The surface this binder covers on its target, a thioredoxin from Halobacteria, is made of a tryptophan-bearing loop, the start of the helix that follows it, and neighbouring loops.

Target sequence: MATDTASGAGTASTNEPLHVDGQSQLDEVVAENDVVLTDFYADWCGPCQMLEPTVETLAAETDATVAKVDVDANQQLASAYGVQGVPTLILFADGEQVEEVVGLQGEDQLRTLIETYTE

The starting design, an 80-residue helical minibinder: SRFLNAVRRTLERMFASFAKPEEYERAKRELRELVEDYLSEDAIEELLDMVVEYIMTAFTKRDMERKIDELLDFVRRNMN

Backbone model:
Amino acid sequence: MATDTASGAGTASTNEPLHVDGQSQLDEVVAENDVVLTDFYADWCGPCQMLEPTVETLAAETDATVAKVDVDANQQLASAYGVQGVPTLILFADGEQVEEVVGLQGEDQLRTLIETYTE
Amino acid sequence: SRFLNAVRRTLERMFASFAKPEEYERAKRELRELVEDYLSEDAIEELLDMVVEYIMTAFTKRDMERKIDELLDFVRRNMN
């Protein structure tokens, strides 16, 4: 993982998904980045596992910051966003939730969604 | 029981490794080895088909736990 002191925490994240723990970290990521795609997932979830290479590609190829939230470790955070099942993707633009997508989605659909909010 | 606990743990590994081919195939082989003395080949094939369907349709943790319980009930009902 990433640089220690010369860069802020999470700065090395633009090419890889960030693993986010807790409301404070998600708030910081959403405030500091223009477009954030947040993947709420669980280890036991087959469709979540199938989505993993897609969100890795989007992190590497788009201007969105990708955050991953393990719902089993972050139950209060998932509840705060109304996430009841996995996978659920929430897109933030300029600090505001702008989209919610429930269930497995294709890379092209997610890329198009991200590109709606990146400029 | 020790047997059903071992089957449960192996099923949980299959759920967690579905998109990791080597790990999934290892867990699948272990499941087959656990049950082969107790289930017919037809029942084993049906069990494995059910596992894939349940992995792809579990949406919440409660639903995943219920689906694993159903798989264990299938094993129990089909023991010779």

All structures here are computed, and calculation rather than measurement decides whether a replacement strengthens binding, weakens it or leaves it alone. Each design is made from, and compared with, the parent sequence, meaning the best one so far. Replacements are always in the binder.

## K61A

K61, in the binder's fourth helix, rests against target W44. What happens when K61A cuts it back to a methyl group?

Predicted binding is reduced, and the binder can no longer be placed reliably on the target. Alanine is probably too short to reach the surface that lysine covers.

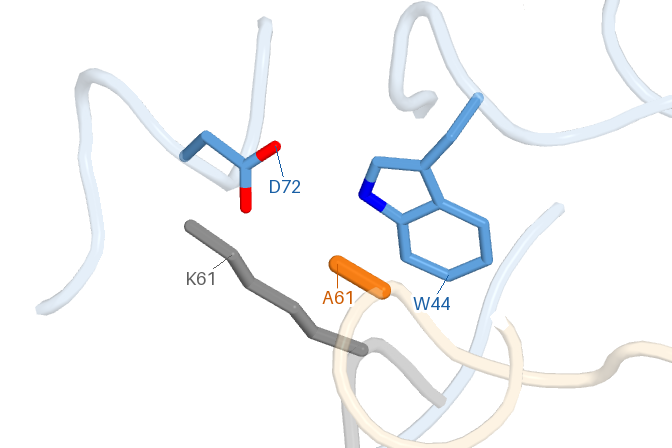
K61A is overlaid on the parent's pose near target W44 and D72, with the old side chain gray, the new one orange and target residues blue. Each close-up shows one of several predicted models, with close polar atoms joined by dashes; only those that persist from model to model count as bonds in the text.

## M56S

In the binder's third helix, M56 lies against target P47 and M50. How does the small, polar side chain of M56S fare there?

The design is disfavored by the calculation, which finds no dependable bound arrangement. Proline and methionine offer a nonpolar patch, and serine presumably has too little hydrocarbon to cover it.

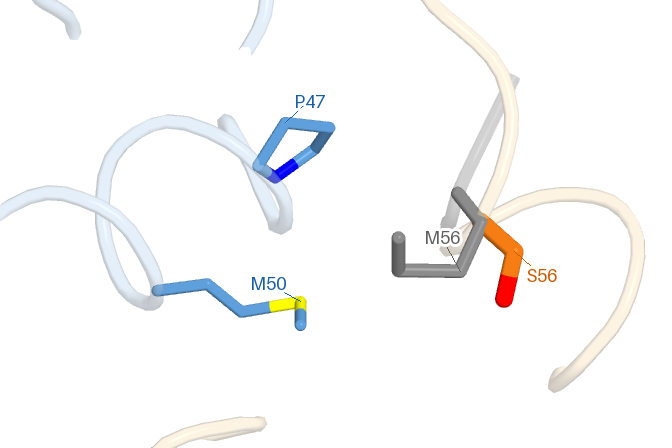
M56S is overlaid on the parent's pose, with target P47 and M50.

## F15N

Binder F15, in the first helix, hydrogen-bonds through its backbone to target Q49. Does F15N matter, given that asparagine has the same backbone?

It does: this is a poorer predicted binder, with an uncertain position on the target. The aromatic ring may supply packing that holds the backbone in place.

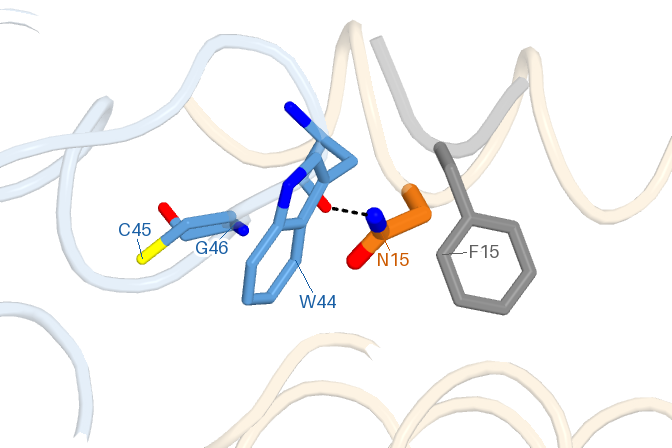
F15N is shown with target W44, C45 and G46.

## A16K

Next along the binder's helix, A16 only grazes target D43 and Q49. What does the longer, charged side chain of A16K do?

Predicted binding is improved, and this design becomes the parent sequence. The lysine lies against target W44. Its chain of methylene groups suits an aromatic surface, which likely explains the gain.

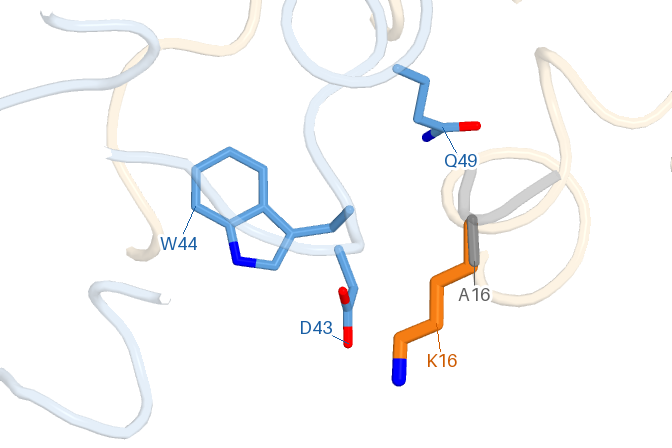
A16K appears beside target D43, W44 and Q49.

## M64R

Binder M64, in the fourth helix, also leans on target W44. Can another long side chain take over in M64R?

The calculation strongly disfavors it and yields no trustworthy complex. A charged group may be costly where nonpolar methionine fits against the ring.

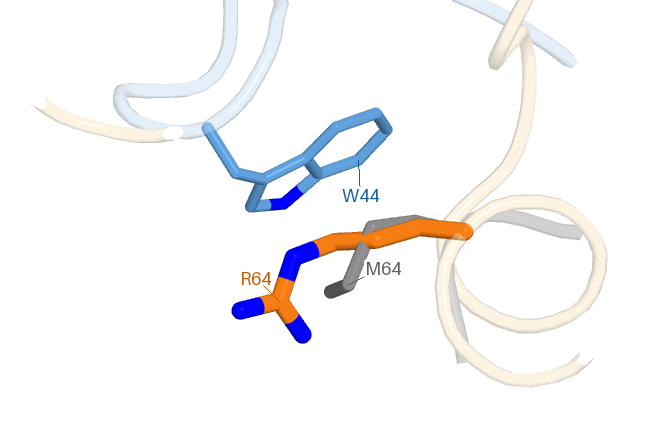
M64R is drawn with target W44.

## K16F+S17D

Binder K16 contacts target W44, while its neighbour S17 just brushes target Q49. What follows when K16F+S17D puts a ring and an acid in their places?

Predicted binding is greatly reduced, with no clear docking position. Phenylalanine may fit badly, or the shift toward negative charge may hurt, but the two replacements cannot be judged separately.

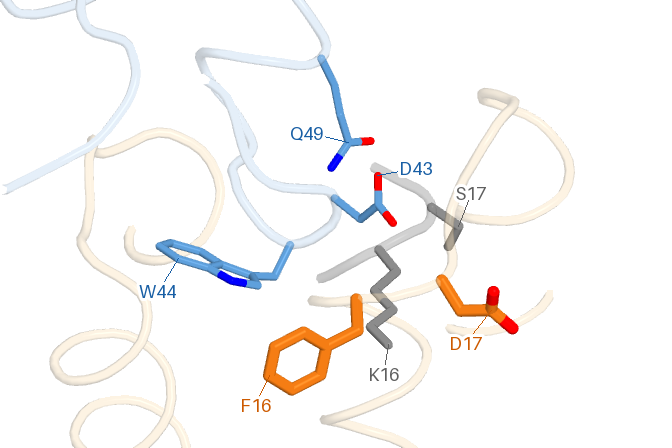
K16F+S17D is overlaid on the parent's pose, with target D43, W44 and Q49.

## F59R

F59 sits in the binder loop between the third and fourth helices, its backbone hydrogen-bonded to that of target V86. What should we expect from F59R?

This is a far better predicted binder, and it is carried forward as the parent sequence. Arginine keeps the backbone pairing and adds a hydrogen bond to the main chain of target V86. Binder I55 also gains a backbone-to-backbone bond with target G46. A hydrogen-bond donor plausibly suits this exposed target backbone better than a phenyl ring does, helping the whole loop settle.

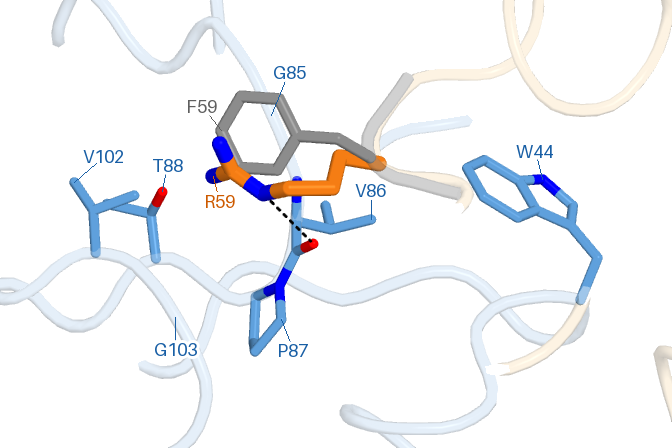
F59R is shown among target residues including W44, G85, V86 and P87.

## A19G+T60R

Binder loop residue A19 touches target Q49 and bonds to it through its backbone. Binder T60, also in a loop, only skims target W44, Q84 and G85. How does A19G+T60R balance out?

Predicted binding is sharply reduced, even though R60 contacts and hydrogen-bonds to target Q84, and binder F18 reaches target M50. G19 keeps its backbone bond but loses its packing. Binder F15, K16 and I55 also lose contacts that the parent makes with target W44, D43 and G46, respectively. Either replacement could be shifting the binder off those positions.

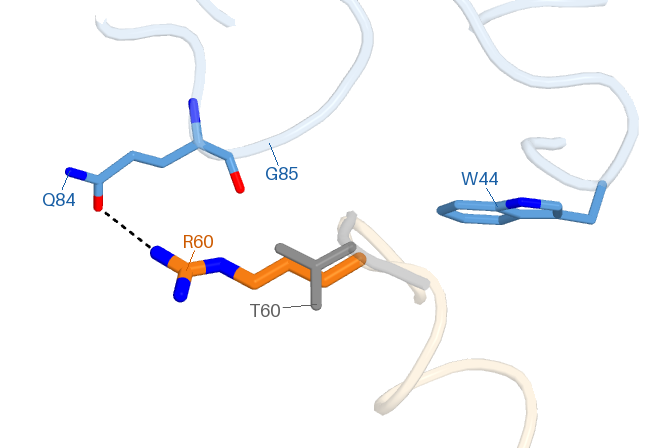
T60R is shown with target W44, Q84 and G85.

## E12L+K61R

E12, in the binder's first helix, has no lasting contact with the target, and binder K61 lies on target W44. What comes of E12L+K61R?

The pair is favored by the calculation, and both replacements enter the parent sequence. R61 sits against target D72 and forms a salt bridge with it, while L12 makes no consistent contact. The charge pairing is the more visible explanation, but E12L may contribute too.

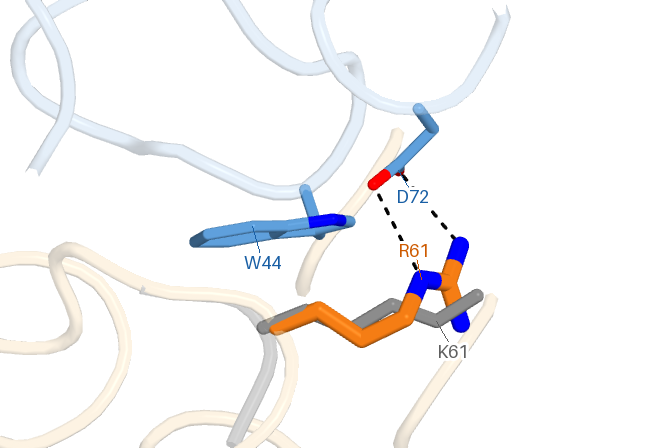
K61R appears with target W44 and D72.

## I55F+R61I

Binder I55, in the third helix, pairs its backbone with target G46, and binder R61 pairs its charge with target D72. How does the interface respond to I55F+R61I?

The result is a much poorer predicted binder whose placement is unresolved. Isoleucine cannot form a salt bridge and phenylalanine may crowd the backbone pairing, so either or both could be responsible.

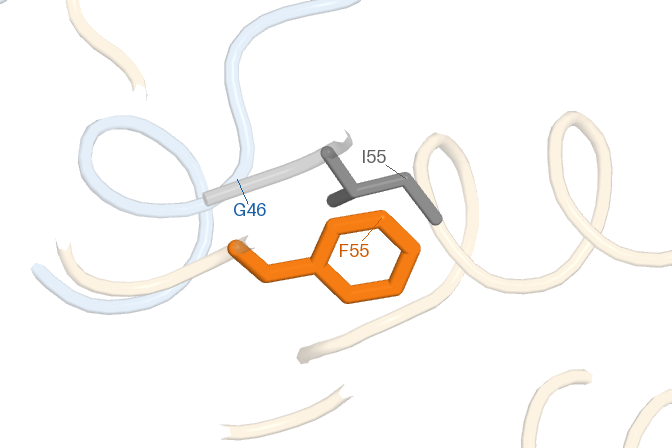
I55F is drawn beside target G46.

## R2E+T60S

R2, early in the binder's first helix, makes no regular target contact, and binder T60 lightly meets target W44, Q84 and G85. Does R2E+T60S move the prediction?

Predicted binding is essentially unchanged, so the parent sequence stays. S60 still grazes target W44 and Q84, and E2 remains outside the interface. Neither original side chain seems to contribute much.

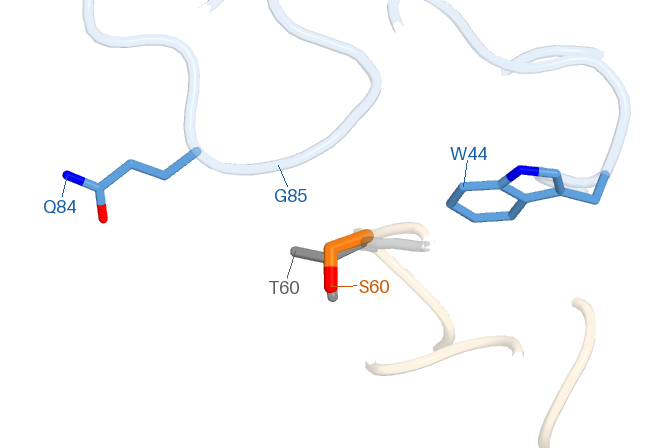
T60S is shown near target W44, Q84 and G85.

## R61H

Return to the salt bridge between binder R61 and target D72. What if R61H offers a shorter, mostly neutral side chain?

Predicted binding is about the same, and the parent keeps arginine. Histidine hydrogen-bonds to target D72, suggesting that a polar partner can serve here without a full salt bridge.

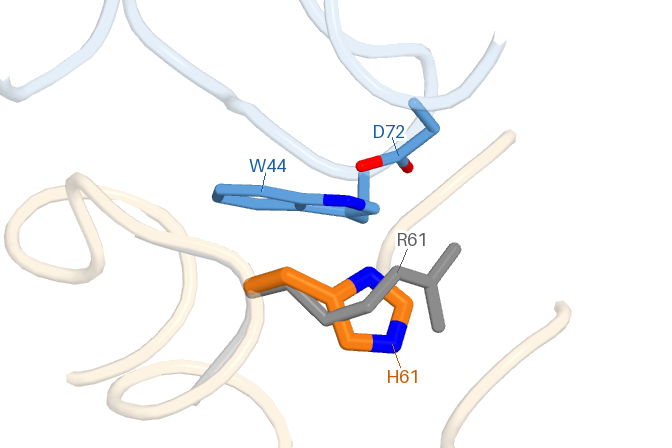
R61H appears alongside target W44 and D72.

## A58L

Binder loop residue A58 nestles against target W44. What does A58L achieve with more hydrophobic surface?

It is strongly disfavored by the calculation. Leucine still touches the tryptophan, but binder F15 no longer does, and binder M56 loses target G46 and P47. The extra bulk probably props the two surfaces apart.

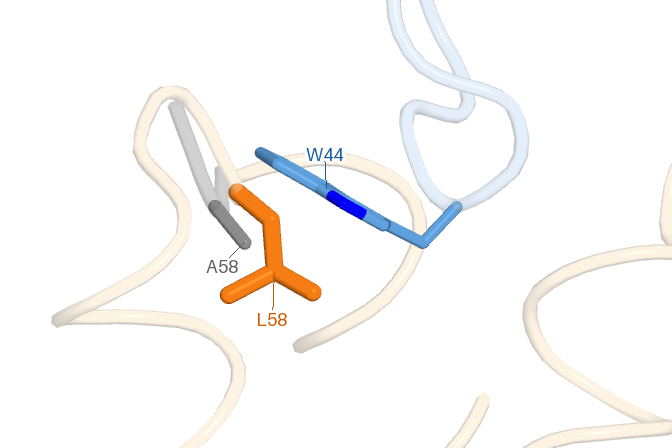
A58L is shown next to target W44.

## I55F+R59E

Binder I55 and R59 make backbone hydrogen bonds with target G46 and V86, respectively. Where does changing both side chains, as I55F+R59E, leave the design?

Predicted binding is greatly reduced. E59 retains the backbone bond, and F55 lies against target C45, G46 and Q49. However, binder F15 parts from target W44, and binder M56 from target G46 and P47. The ring may act as a wedge, and glutamate lacks arginine's donor groups, but neither effect is isolated.

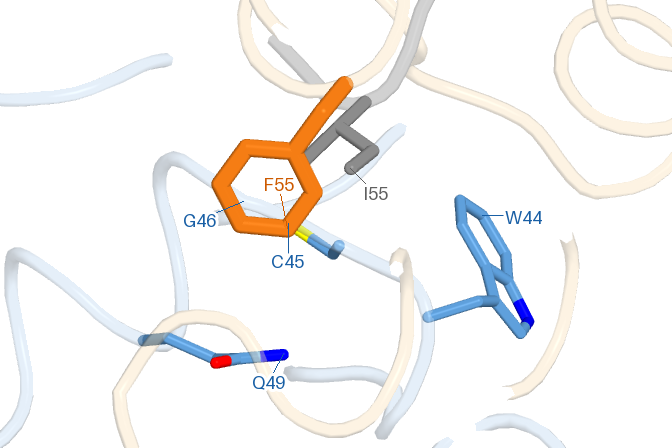
I55F is drawn with target W44, C45, G46 and Q49.

## M64I

Consider binder M64 on target W44 again. Is M64I, nonpolar and similar in size, an even exchange?

No, it gives a far poorer predicted binder. Isoleucine keeps contact with the tryptophan, but binder A58 loses its own. Together with M64R, this suggests that the site prefers a side chain that is both uncharged and flexible.

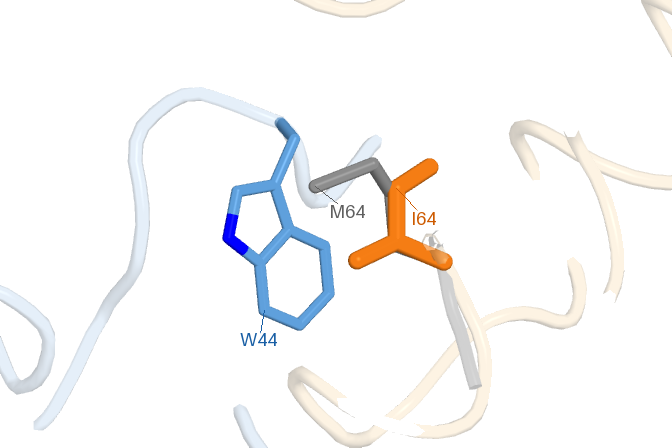
M64I appears beside target W44.

## F18L+T60Q

Binder loop residue F18 bonds through its backbone to target Q49, and binder T60 sits at the fringe of target W44, Q84 and G85. What is the effect of F18L+T60Q?

The calculation disfavors it heavily. L18 preserves the backbone bond, and Q60 touches target Q84 and hydrogen-bonds to its main chain. These contacts do not explain the drop.

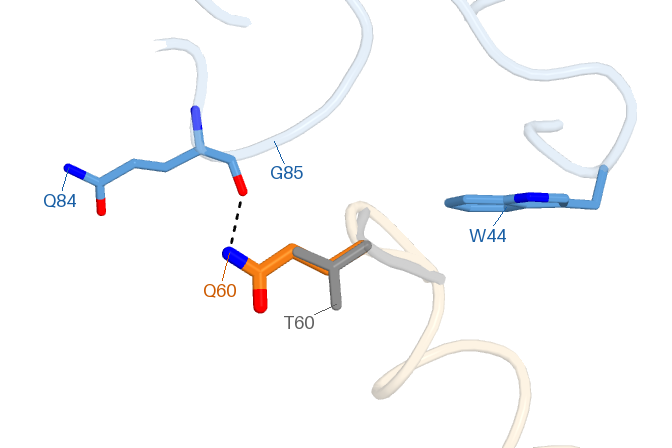
T60Q is shown with target W44, Q84 and G85.

## What the predictions favor

The best design overall carries E12L+A16K+F59R+K61R. It is a far better predicted binder than the start, with a confidently modelled interface.

Its sequence: SRFLNAVRRTLLRMFKSFAKPEEYERAKRELRELVEDYLSEDAIEELLDMVVEYIMTARTRRDMERKIDELLDFVRRNMN

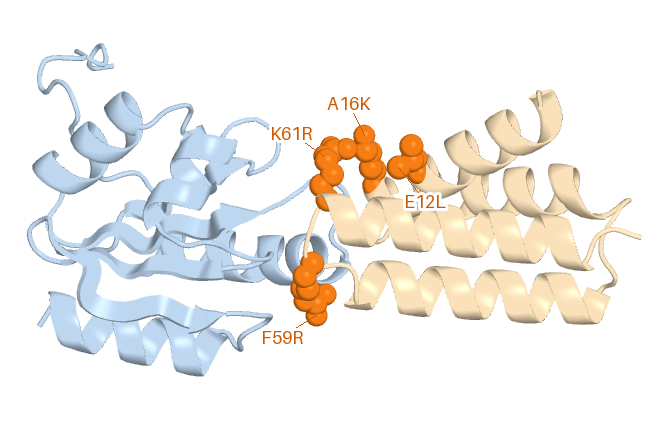
The whole final complex shows the target in pale blue and the binder in pale orange, with side chains that differ from the start as orange spheres.

The predictions favor a binder that surrounds target W44 with closely fitted side chains: an aromatic F15, a long K16 that also reaches target D43, a small A58 and a flexible, nonpolar M64. Beside these, binder M56 provides hydrophobic cover for target G46, P47 and M50.

Much of the polar interface runs through the binder's backbone, from F15, F18 and A19 to target Q49, from I55 to target G46, and from R59 to target V86. Side chains still matter at such positions, and arginine is much preferred to phenylalanine at 59. At binder position 61, either arginine or histidine supplies a polar partner for target D72.

The calculations argue against small side chains at binder positions 56 and 61, asparagine at 15, added bulk at 58, and arginine or a branched isoleucine at 64. Phenylalanine at 55 and longer residues at 60 also warrant caution, although they appear only alongside other replacements. On this surface, designs that gain a new contact while giving up the existing fit around target W44 and G46 are predicted to bind much less well.